Target, a DUF2853 domain-containing protein from Pseudomonadota: MAKAADYIDNVRKYDSGANEMVVQKVCNYLGIALTNRDSSLVSCSDQTELNRVINGFCAKKLNMDAAEAAACCETVCEAMKAERMKSRVTFYYLCAKNCGKLDIFGG

Starting antibody Fv: VH: EVQLVQSGAEVKKPGASVKVSCKASGYTFSRYEMHWVRQAPGQGLEWIGGISLDDGETIYRRKFQGRVTMTADTSTSTVYMELSSLRSEDTAVYYCARFLLNGFVYWGQGTLVTVSS VL: DVQVTQSPSSLSASVGDRVTITCRSSQSLLKDKDANLLSWYLHKPGKAPQLLIYEASYRWSGVPDRFSGSGSGTDFTLTISSLQPEDFATYYCMQSLSYPYTFGQGTKVEIK

Structure prediction before any mutation:
């Protein structure tokens, strides 16, 4: 079981006030994806990988349409551009926060 | 809202060059690609090439290699396509299109380039 | 180069008809055992092309749900479940697996 404590410092690099319980709910959503190094990261240079985020998480969990989700993911990619190895927990958290959907995770 | 606005129609003689602009608004991210697609009268869609807004890298369809140059000015969010040594078969509507989601999601309105003697 | 071929080249149909258009690729368009890199566009004279379907089956924002895409590998289908007056246009598939990106020759859907 992935724990927010392992990810909260990275999340707070981008949102210093991030609530650990909200981050824990994001970790719970990601589940077994966080048990593998490759699946615990997001690549902004791979359109297919971003489309999984757009069509899965953004569409199904956050109730976004494709245009809304694409814009959201692009904003987060720009915010995280300095990190070559982008944490999936942080990426998903920022998608929810920056696009007004954090309430889905109790935030 | 993302919008792509292209420069106006051009009439050119054979052997000349044309430079078409495509200005993006509502969007400033530089890590995606802008591509150019044309349609000659009575023909289908033809991909010409693209430019990465991240690093300025270009890729051109082989038949245009050596005659086409694509450039970007990130400060004005504008991409340019220049086609030289124009021939009558280059008469077409030229579209810029943003590559996203493994497809062309946003399109400019098109620029008619007519090459005639 | 990867070639994509559409069928039919043209068709006549009435409002309310179910229309199917096929696109066949010379190579598999499946990337990473996950995504088929094929997209569908609607094009009307005097207007820019419009994206309908990306990655074979996902509908772009604002595209009516009467449009659906299906298929995998080399064989793909665009379906319009109940043709509307605004749907008379030319439809193109495009592969984006590898450069050069290539379009099908187009399918003109005309009013009967």
């Amino acid at each position: 079981m992935a724990k927010a404590a392992d990810y909260i410092d990275n999340v707070r690099k981008y949102d210093s006030g991030a609530n650990e319980m909200v981050v824990q709910k994001v970790c719970n959503y990601l589940g077994i994806a966080l048990t593998n190094r490759d699946s615990s990261l997001v690549s902004c240079s791979d359109q297919t990988e971003l489309n999984r985020v757009i069509n899965g998480f953004c569409a199904k969990k956050l109730n976004m349409d494709a245009a809304e989700a694409a814009a959201c993911c692009e904003t987060v990619c720009e915010a995280m551009k300095a990190e070559r190895m982008k944490s999936r927990v942080t990426f998903y958290y920022l998608c929810a926060k920056n696009c007004g959907k954090l309430d889905i995770f109790g935030g | 809202e993302v919008q792509l606005v292209q420069s106006g129609a051009e009439v050119k003689k054979p052997g000349a060059s044309v430079k078409v602009s495509c200005k993006a608004s509502g969007y400033t991210f530089s890590r995606y690609e802008m591509h150019w697609v044309r349609q000659a009268p009575g023909q289908g869609l033809e991909w010409i090439g693209g430019i990465s807004l991240d690093d300025g890298e270009t890729i051109y369809r082989r038949k245009f290699q050596g005659r086409v140059t694509m450039t970007a000015d990130t400060s004005t969010s504008t991409v340019y396509m220049e086609l030289s040594s124009l021939r009558s078969e280059d008469t077409a509507v030229y579209y810029c299109a943003r590559f996203l989601l493994n497809g062309f999601v946003y399109w400019g309105q098109g620029t008619l380039v007519t090459v005639s003697s | 180069d990867v070639q994509v071929t559409q069928s039919p080249s043209s068709l006549s149909a009435s409002v309310g008809d179910r229309v199917t258009i096929t696109c066949r690729s010379s190579q598999s368009l499946l990337k990473d055992k996950d995504a088929n890199l094929l997209s569908w566009y609607l094009h009307k004279p005097g207007k820019a092309p419009q994206l309908l379907i990306y990655e074979a089956s996902y509908r772009w924002s604002g595209v009516p749900d009467r449009f659906s895409g299906s298929g995998s590998g080399t064989d793909f289908t665009l379906t319009i479940s109940s043709l509307q007056p605004e749907d008379f246009a030319t439809y193109y598939c495009m592969q984006s697996l590898s450069y050069p990106y290539t379009f099908g020759q187009g399918t003109k859907v005309e009013i009967k």

The site comprises helical target residues from Q47 to N55 and from A66 to E78, with D46, D65 and K81 in loops. Numbering is sequential along each chain, not an antibody scheme. All structures and mutation effects here come from computational prediction, not from measurement. Each design modifies the template, the best sequence so far.

Q: Heavy-chain L53 in CDR-H2 and light-chain S57 in CDR-L2 make no stable target contact. What does L53P+S57E do?

A: Predicted affinity falls, so the starting Fv remains the template. Neither new residue engages the target, and the contacts do not explain the loss.

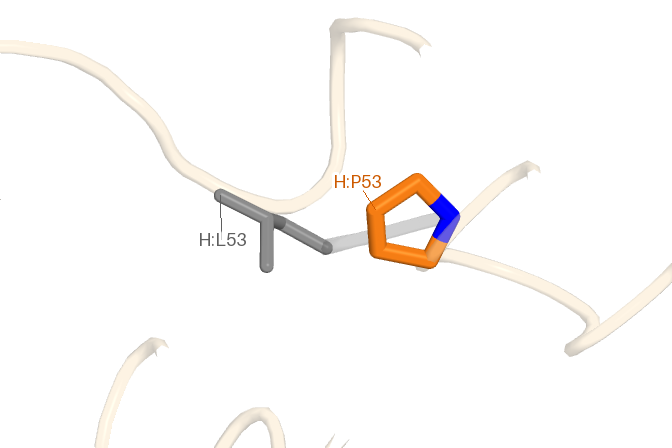
Heavy-chain L53P, with the old side chain gray and the new one orange; target residues, blue in other close-ups, are too distant to appear. Throughout, dashed lines are the polar contacts of just the one model drawn; the text counts only contacts that most of the models share.

Q: In CDR-L2, light-chain S61 hydrogen-bonds to target D65 and the backbone of A66 and A67, while light-chain R59 grazes A66. What follows from R59K+S61N, with heavy-chain Y27R at a noncontacting CDR-H1 position?

A: The set is computed to be unfavorable. Heavy-chain R27 reaches target A71, and light-chain K59 is out of contact. Light-chain N61 keeps the bonds to D65 and A66 but not A67, and light-chain Y54 loses packing against target N55 and A66. Asparagine may be too bulky here.

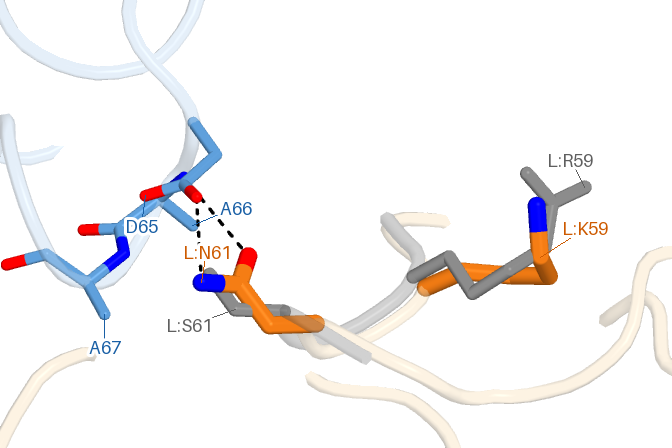
Light-chain R59K+S61N beside target D65, A66 and A67.

Q: Suppose light-chain S61N, at that same hydrogen-bonding serine, is paired with heavy-chain Y32W, at a CDR-H1 tyrosine without lasting contact. How does it fare?

A: Predicted affinity falls. Heavy-chain W32 adds no contact. Light-chain N61 keeps the serine's partners, but in both S61N designs light-chain Y54 leaves target A66 and heavy-chain L101 loses its backbone bond to target Q47. Asparagine may shift the fit, though it is never tested alone.

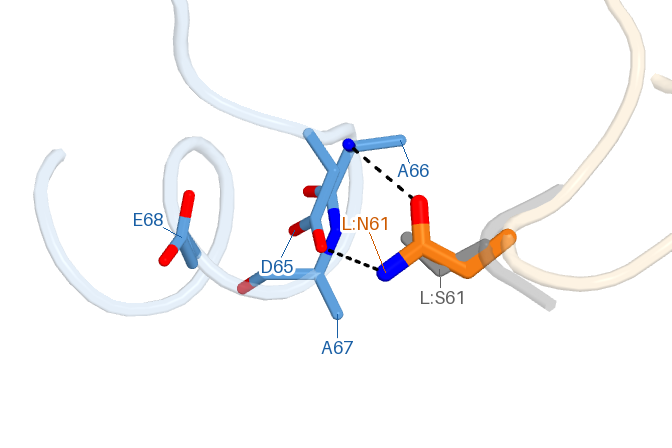
Light-chain S61N beside target D65 through E68.

Q: Light-chain W60 in CDR-L2 rests against target A66 and A67, while light-chain A56 (CDR-L2) and Y99 (CDR-L3) lie off the interface. What is the effect of A56V+W60F+Y99K?

A: Predicted affinity rises, and this becomes the template. F60 covers the same alanines, V56 and K99 make no contact, and heavy-chain N102 gains packing against target Q47. A smaller ring seems sufficient for this small nonpolar patch, but no single mutation can be credited.

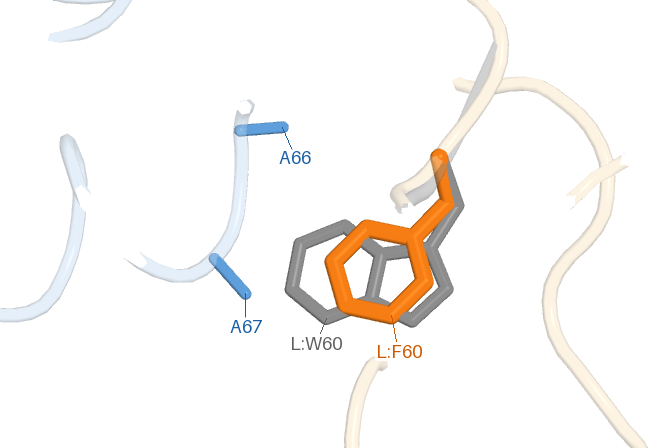
Light-chain W60F beside target A66 and A67.

Q: In CDR-H3, heavy-chain L100 touches target A70 and heavy-chain V105 has no partner. Light-chain D34 in CDR-L1 touches target T48 and forms a salt bridge with R52. What about heavy-chain L100V+V105A with light-chain D34Y?

A: The combination is computed to be favorable and is carried forward. Y34 lies against T48 and R52, hydrogen-bonding to the latter. V100 only brushes target Q47, A70 and E74, and A105 remains out of contact. Smaller side chains may help CDR-H3 settle, or tyrosine's broad face may contribute.

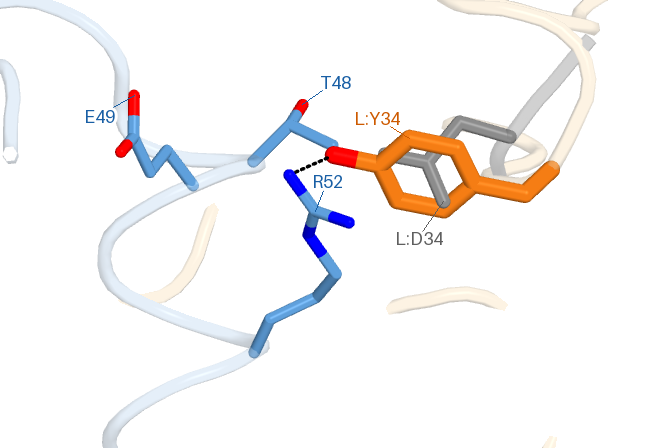
Light-chain D34Y beside target T48, E49 and R52.

Q: Light-chain framework residue Y54 hydrogen-bonds to target N55 and contacts A66. Light-chain F60 touches target A67, and light-chain S61 bonds to D65 and the adjoining backbone. What does Y54Q+F60I+S61R do?

A: Predicted affinity falls sharply. No reliable binding arrangement emerges, so new contacts cannot be assigned. Removing aromatic surfaces while putting a long arginine in a serine's place plausibly disrupts the whole patch.

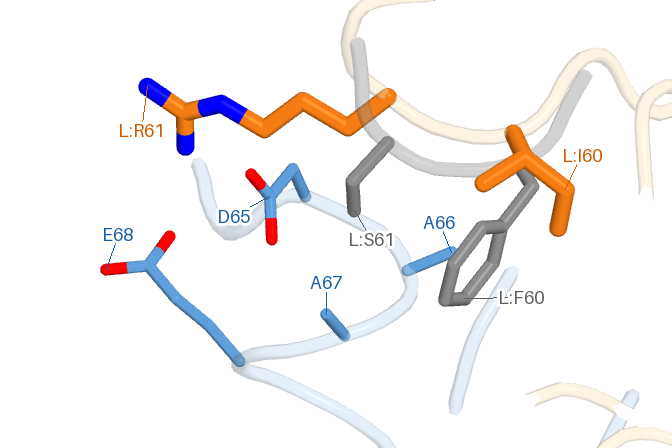
Light-chain F60I+S61R, overlaid on the template's pose, near target D65 through E68.

Q: Light-chain D32 in CDR-L1 sits near the similarly charged target D46. What happens with light-chain D32P+Y54L+F60W, which also changes the rings facing target N55, A66 and A67?

A: This is computed to be strongly unfavorable. W60 touches both alanines, but P32 and L54 have no stable partners. Both designs lacking Y54 do very poorly, suggesting that its ring and hydroxyl matter, although proline could also distort CDR-L1.

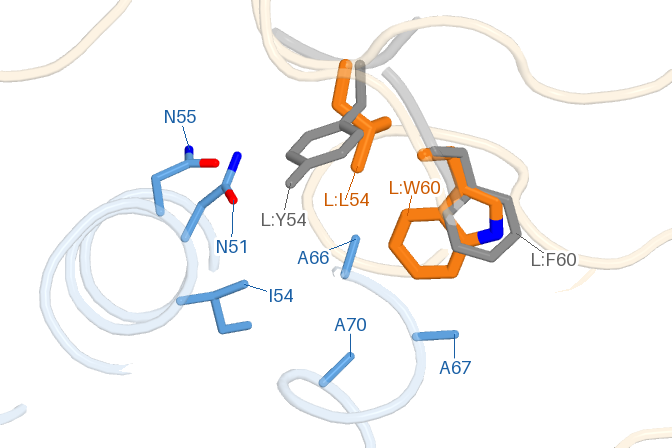
Light-chain Y54L+F60W near target N51, N55, A66 and A67.

Q: In CDR-H3, heavy-chain N102 contacts target Q47 and hydrogen-bonds to T48, while heavy-chain V100 skims the surface. Light-chain Y58 in CDR-L2 leans on target N55. How does heavy-chain V100M+N102V with light-chain Y58L compare?

A: Predicted affinity falls. M100 meets target A70, V102 keeps Q47 and L58 keeps N55. Valine's side chain cannot hydrogen-bond to T48, which is one likely cost.

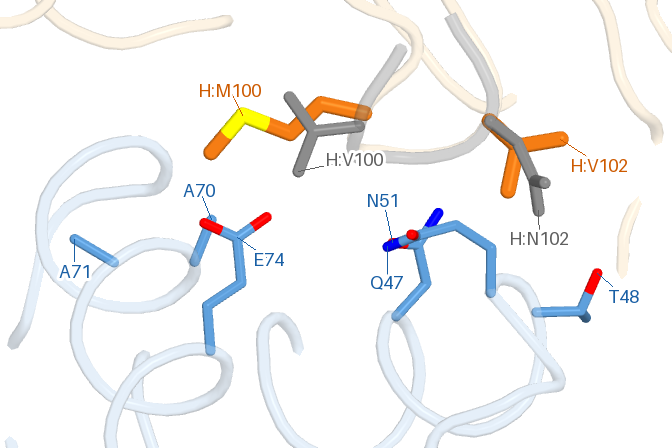
Heavy-chain V100M+N102V near target Q47, T48, A70 and E74.

Q: Heavy-chain R31 in CDR-H1 lies against target C77 and E78, and light-chain K31 in CDR-L1 forms a salt bridge with target D46. What comes of heavy-chain R31D with light-chain K31L?

A: There is a large fall in predicted affinity, and the antibody cannot be placed with confidence. Each mutation removes a positive charge facing an acidic residue, and aspartate may add repulsion. Lost charge complementarity is the probable cause, with each position's share unknown.

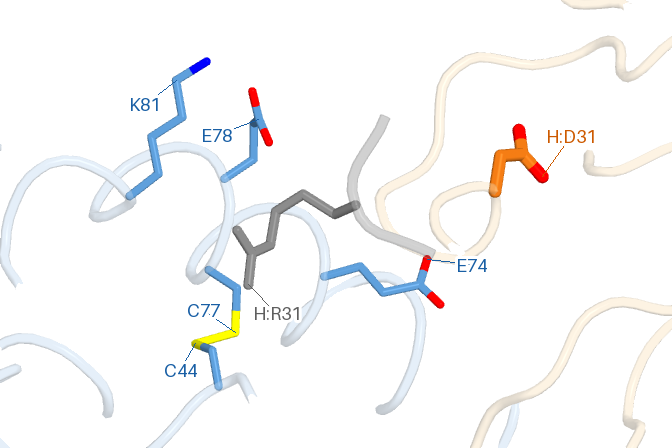
Heavy-chain R31D, overlaid on the template's pose, near target E74, C77, E78 and K81.

Q: Heavy-chain V100 grazes target A70, light-chain Y34 contacts target T48 and R52, and light-chain F60 touches target A67. What if V100L+Y34D+F60W restores their starting residues?

A: The reversion is computed to be unfavorable. L100 presses against A70, D34 pairs with R52, and W60 spans A66 and A67. However, heavy-chain L101 loses A70 and light-chain S61 loses packing against target D65, so the larger residues may displace their neighbors.

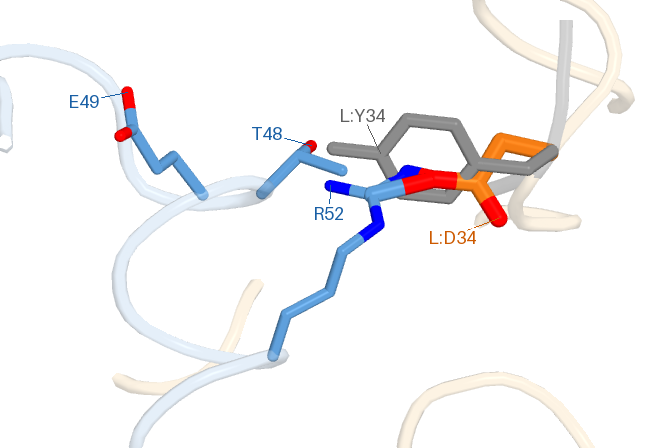
Light-chain Y34D beside target T48, E49 and R52.

Q: Light-chain Y34 hydrogen-bonds to target R52, its neighbor A35 brushes target T48, and light-chain V56 has no partner. What does Y34D+A35P+V56A do?

A: Predicted affinity is essentially unchanged, and the template stays. D34 makes a backbone hydrogen bond with R52, P35 rests on T48, and A56 makes no contact. Light-chain K31 gains a bond to T48. These gains may offset the lost tyrosine packing.

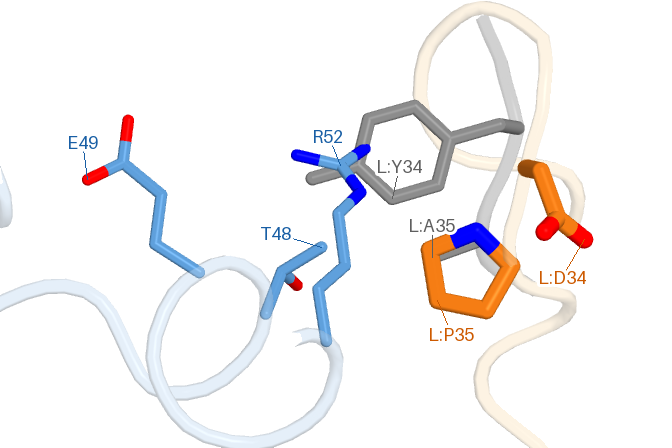
Light-chain Y34D+A35P beside target T48, E49 and R52.

Q: With the same residues facing target T48 and R52, what is the result of light-chain Y34D+A35S?

A: Predicted affinity rises, making this the template. Light-chain D34 and D32 both form salt bridges with R52, and S35 lightly touches T48 and R52. Light-chain K31 bonds to T48, and heavy-chain F99 meets target Q47. Since other designs with Y34D bring no gain, the benefit may depend on how the loop presents its charges.

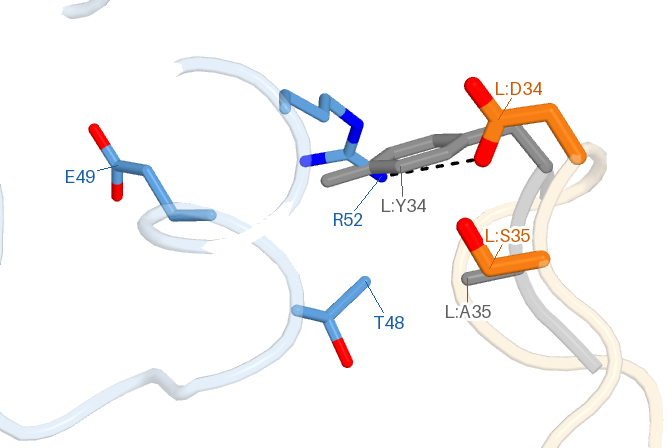
Light-chain Y34D+A35S beside target T48, E49 and R52.

Q: Light-chain D32 now pairs with target R52 while remaining near D46. Heavy-chain S30 in CDR-H1 grazes target E74 and E78, and heavy-chain A105 has no partner. What about heavy-chain S30T+A105V with light-chain D32G?

A: These mutations are computed to be unfavorable. None of the new residues holds a contact, and heavy-chain F99, L101 and N102 each lose an interaction with target Q47. A shifted CDR-H3 or the missing salt bridge could be responsible.

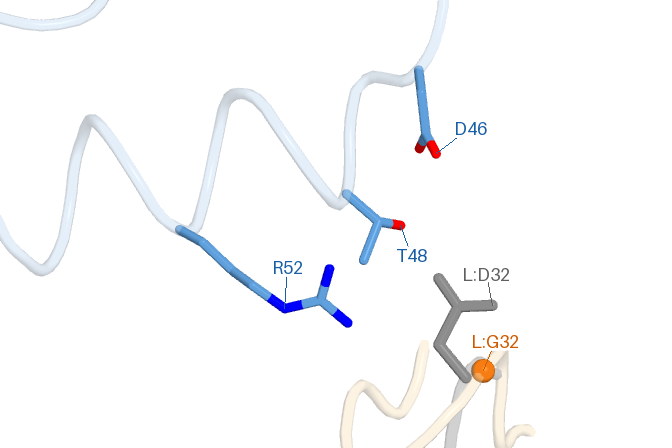
Light-chain D32G near target D46, T48 and R52.

Q: What if that aspartate near target D46 and R52 is instead changed by light-chain D32L, alongside heavy-chain D54E at a noncontacting CDR-H2 position?

A: Predicted affinity holds about level, so the template is kept. L32 touches target T48, and E54 stays out of contact. New packing and relief of repulsion from D46 may balance the lost salt bridge.

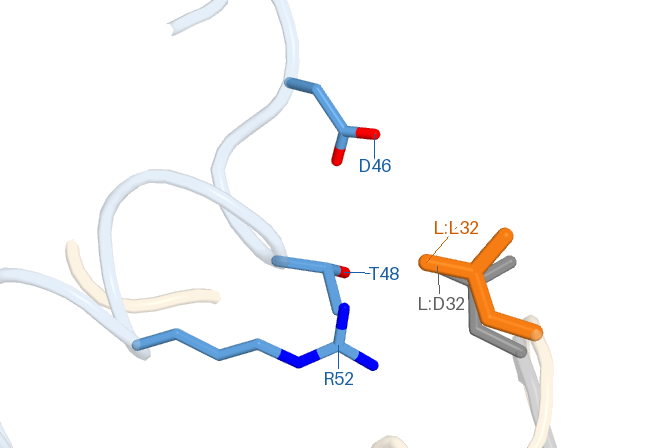
Light-chain D32L near target D46, T48 and R52.

Q: Heavy-chain N102 hydrogen-bonds to target T48 and, through its backbone, to Q47. Light-chain Y58 rests on target N55. How does N102E+Y58Q fare?

A: The pair is computed to be highly unfavorable. E102 still touches Q47 and Q58 touches N55, but the asparagine's bonds vanish, as do the links from heavy-chain F99 and L101 to Q47. A longer, charged side chain probably fits this polar network poorly, though losing the tyrosine ring may also matter.

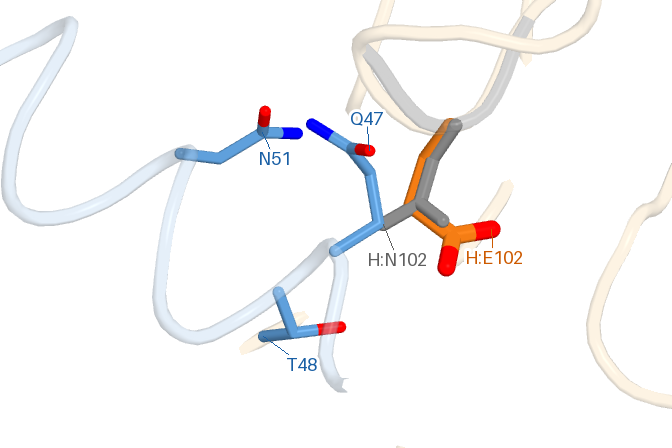
Heavy-chain N102E near target Q47, T48 and N51.

Q: Light-chain D32 lies by target D46 and R52, light-chain S35 skims target T48 and R52, and light-chain V56 is off the interface. What does D32G+S35A+V56A do?

A: The change is computed to be roughly neutral and is not adopted. G32 and A56 make no contact, A35 rests on T48, and heavy-chain S30 gains a hydrogen bond to target E78. D32 appears dispensable, which points toward the heavy-chain mutations as the cost in the earlier D32G design.

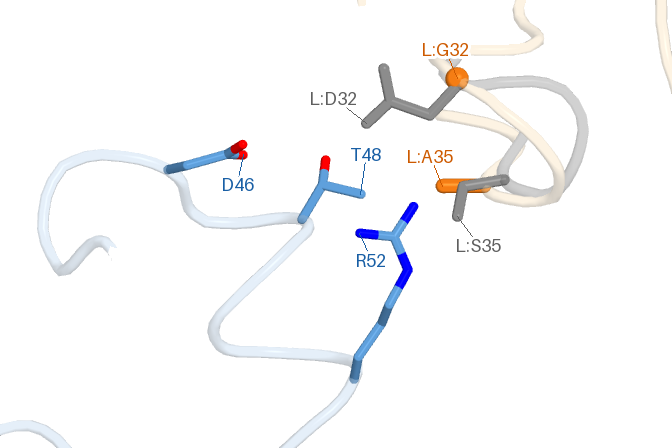
Light-chain D32G+S35A near target D46, T48 and R52.

The best design carries heavy-chain L100V+V105A and light-chain A35S+A56V+W60F+Y99K, with light-chain position 34 back at aspartate. Its predicted affinity is far above that of the start, and its interface is modelled with confidence.

Final sequence: VH: EVQLVQSGAEVKKPGASVKVSCKASGYTFSRYEMHWVRQAPGQGLEWIGGISLDDGETIYRRKFQGRVTMTADTSTSTVYMELSSLRSEDTAVYYCARFVLNGFAYWGQGTLVTVSS VL: DVQVTQSPSSLSASVGDRVTITCRSSQSLLKDKDSNLLSWYLHKPGKAPQLLIYEVSYRFSGVPDRFSGSGSGTDFTLTISSLQPEDFATYYCMQSLSKPYTFGQGTKVEIK

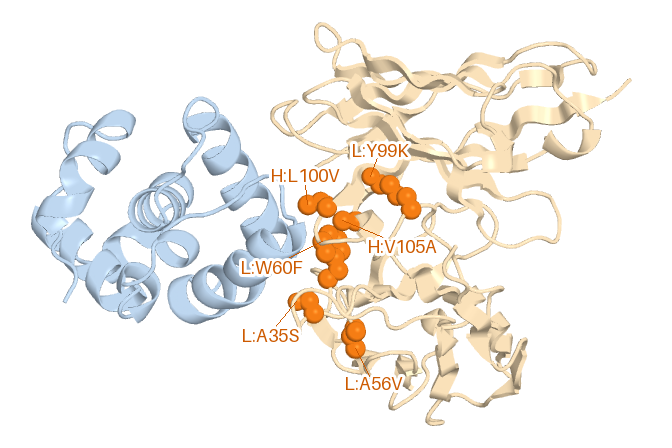
The final complex, with the target pale blue, the antibody pale orange and side chains that differ from the start as orange spheres.

The predictions favor a CDR-H3 that hydrogen-bonds through its backbone to target Q47 and N51, places nonpolar heavy-chain L101 against target I54 and A70, and offers the neutral amide of heavy-chain N102 to target T48. On the light chain, they favor aromatic Y54 and Y58 at target N55 and a small hydroxyl, S61, at target D65 and the following backbone. Light-chain E55 bonds to target N51 and light-chain F60 covers target A67.

The favored charges complement the target's: light-chain K31 at D46, heavy-chain R31 near E78, heavy-chain R98 (with Y32) at E74, and light-chain D34 at R52. Light-chain position 32 appears tolerant of leucine or glycine. The predictions argue against removing the positive charges at position 31 of the two chains, replacing heavy-chain N102 or light-chain Y54 and Y58, and enlarging light-chain S61 or heavy-chain V100. Because the mutations come in groups, each single-position preference remains an inference.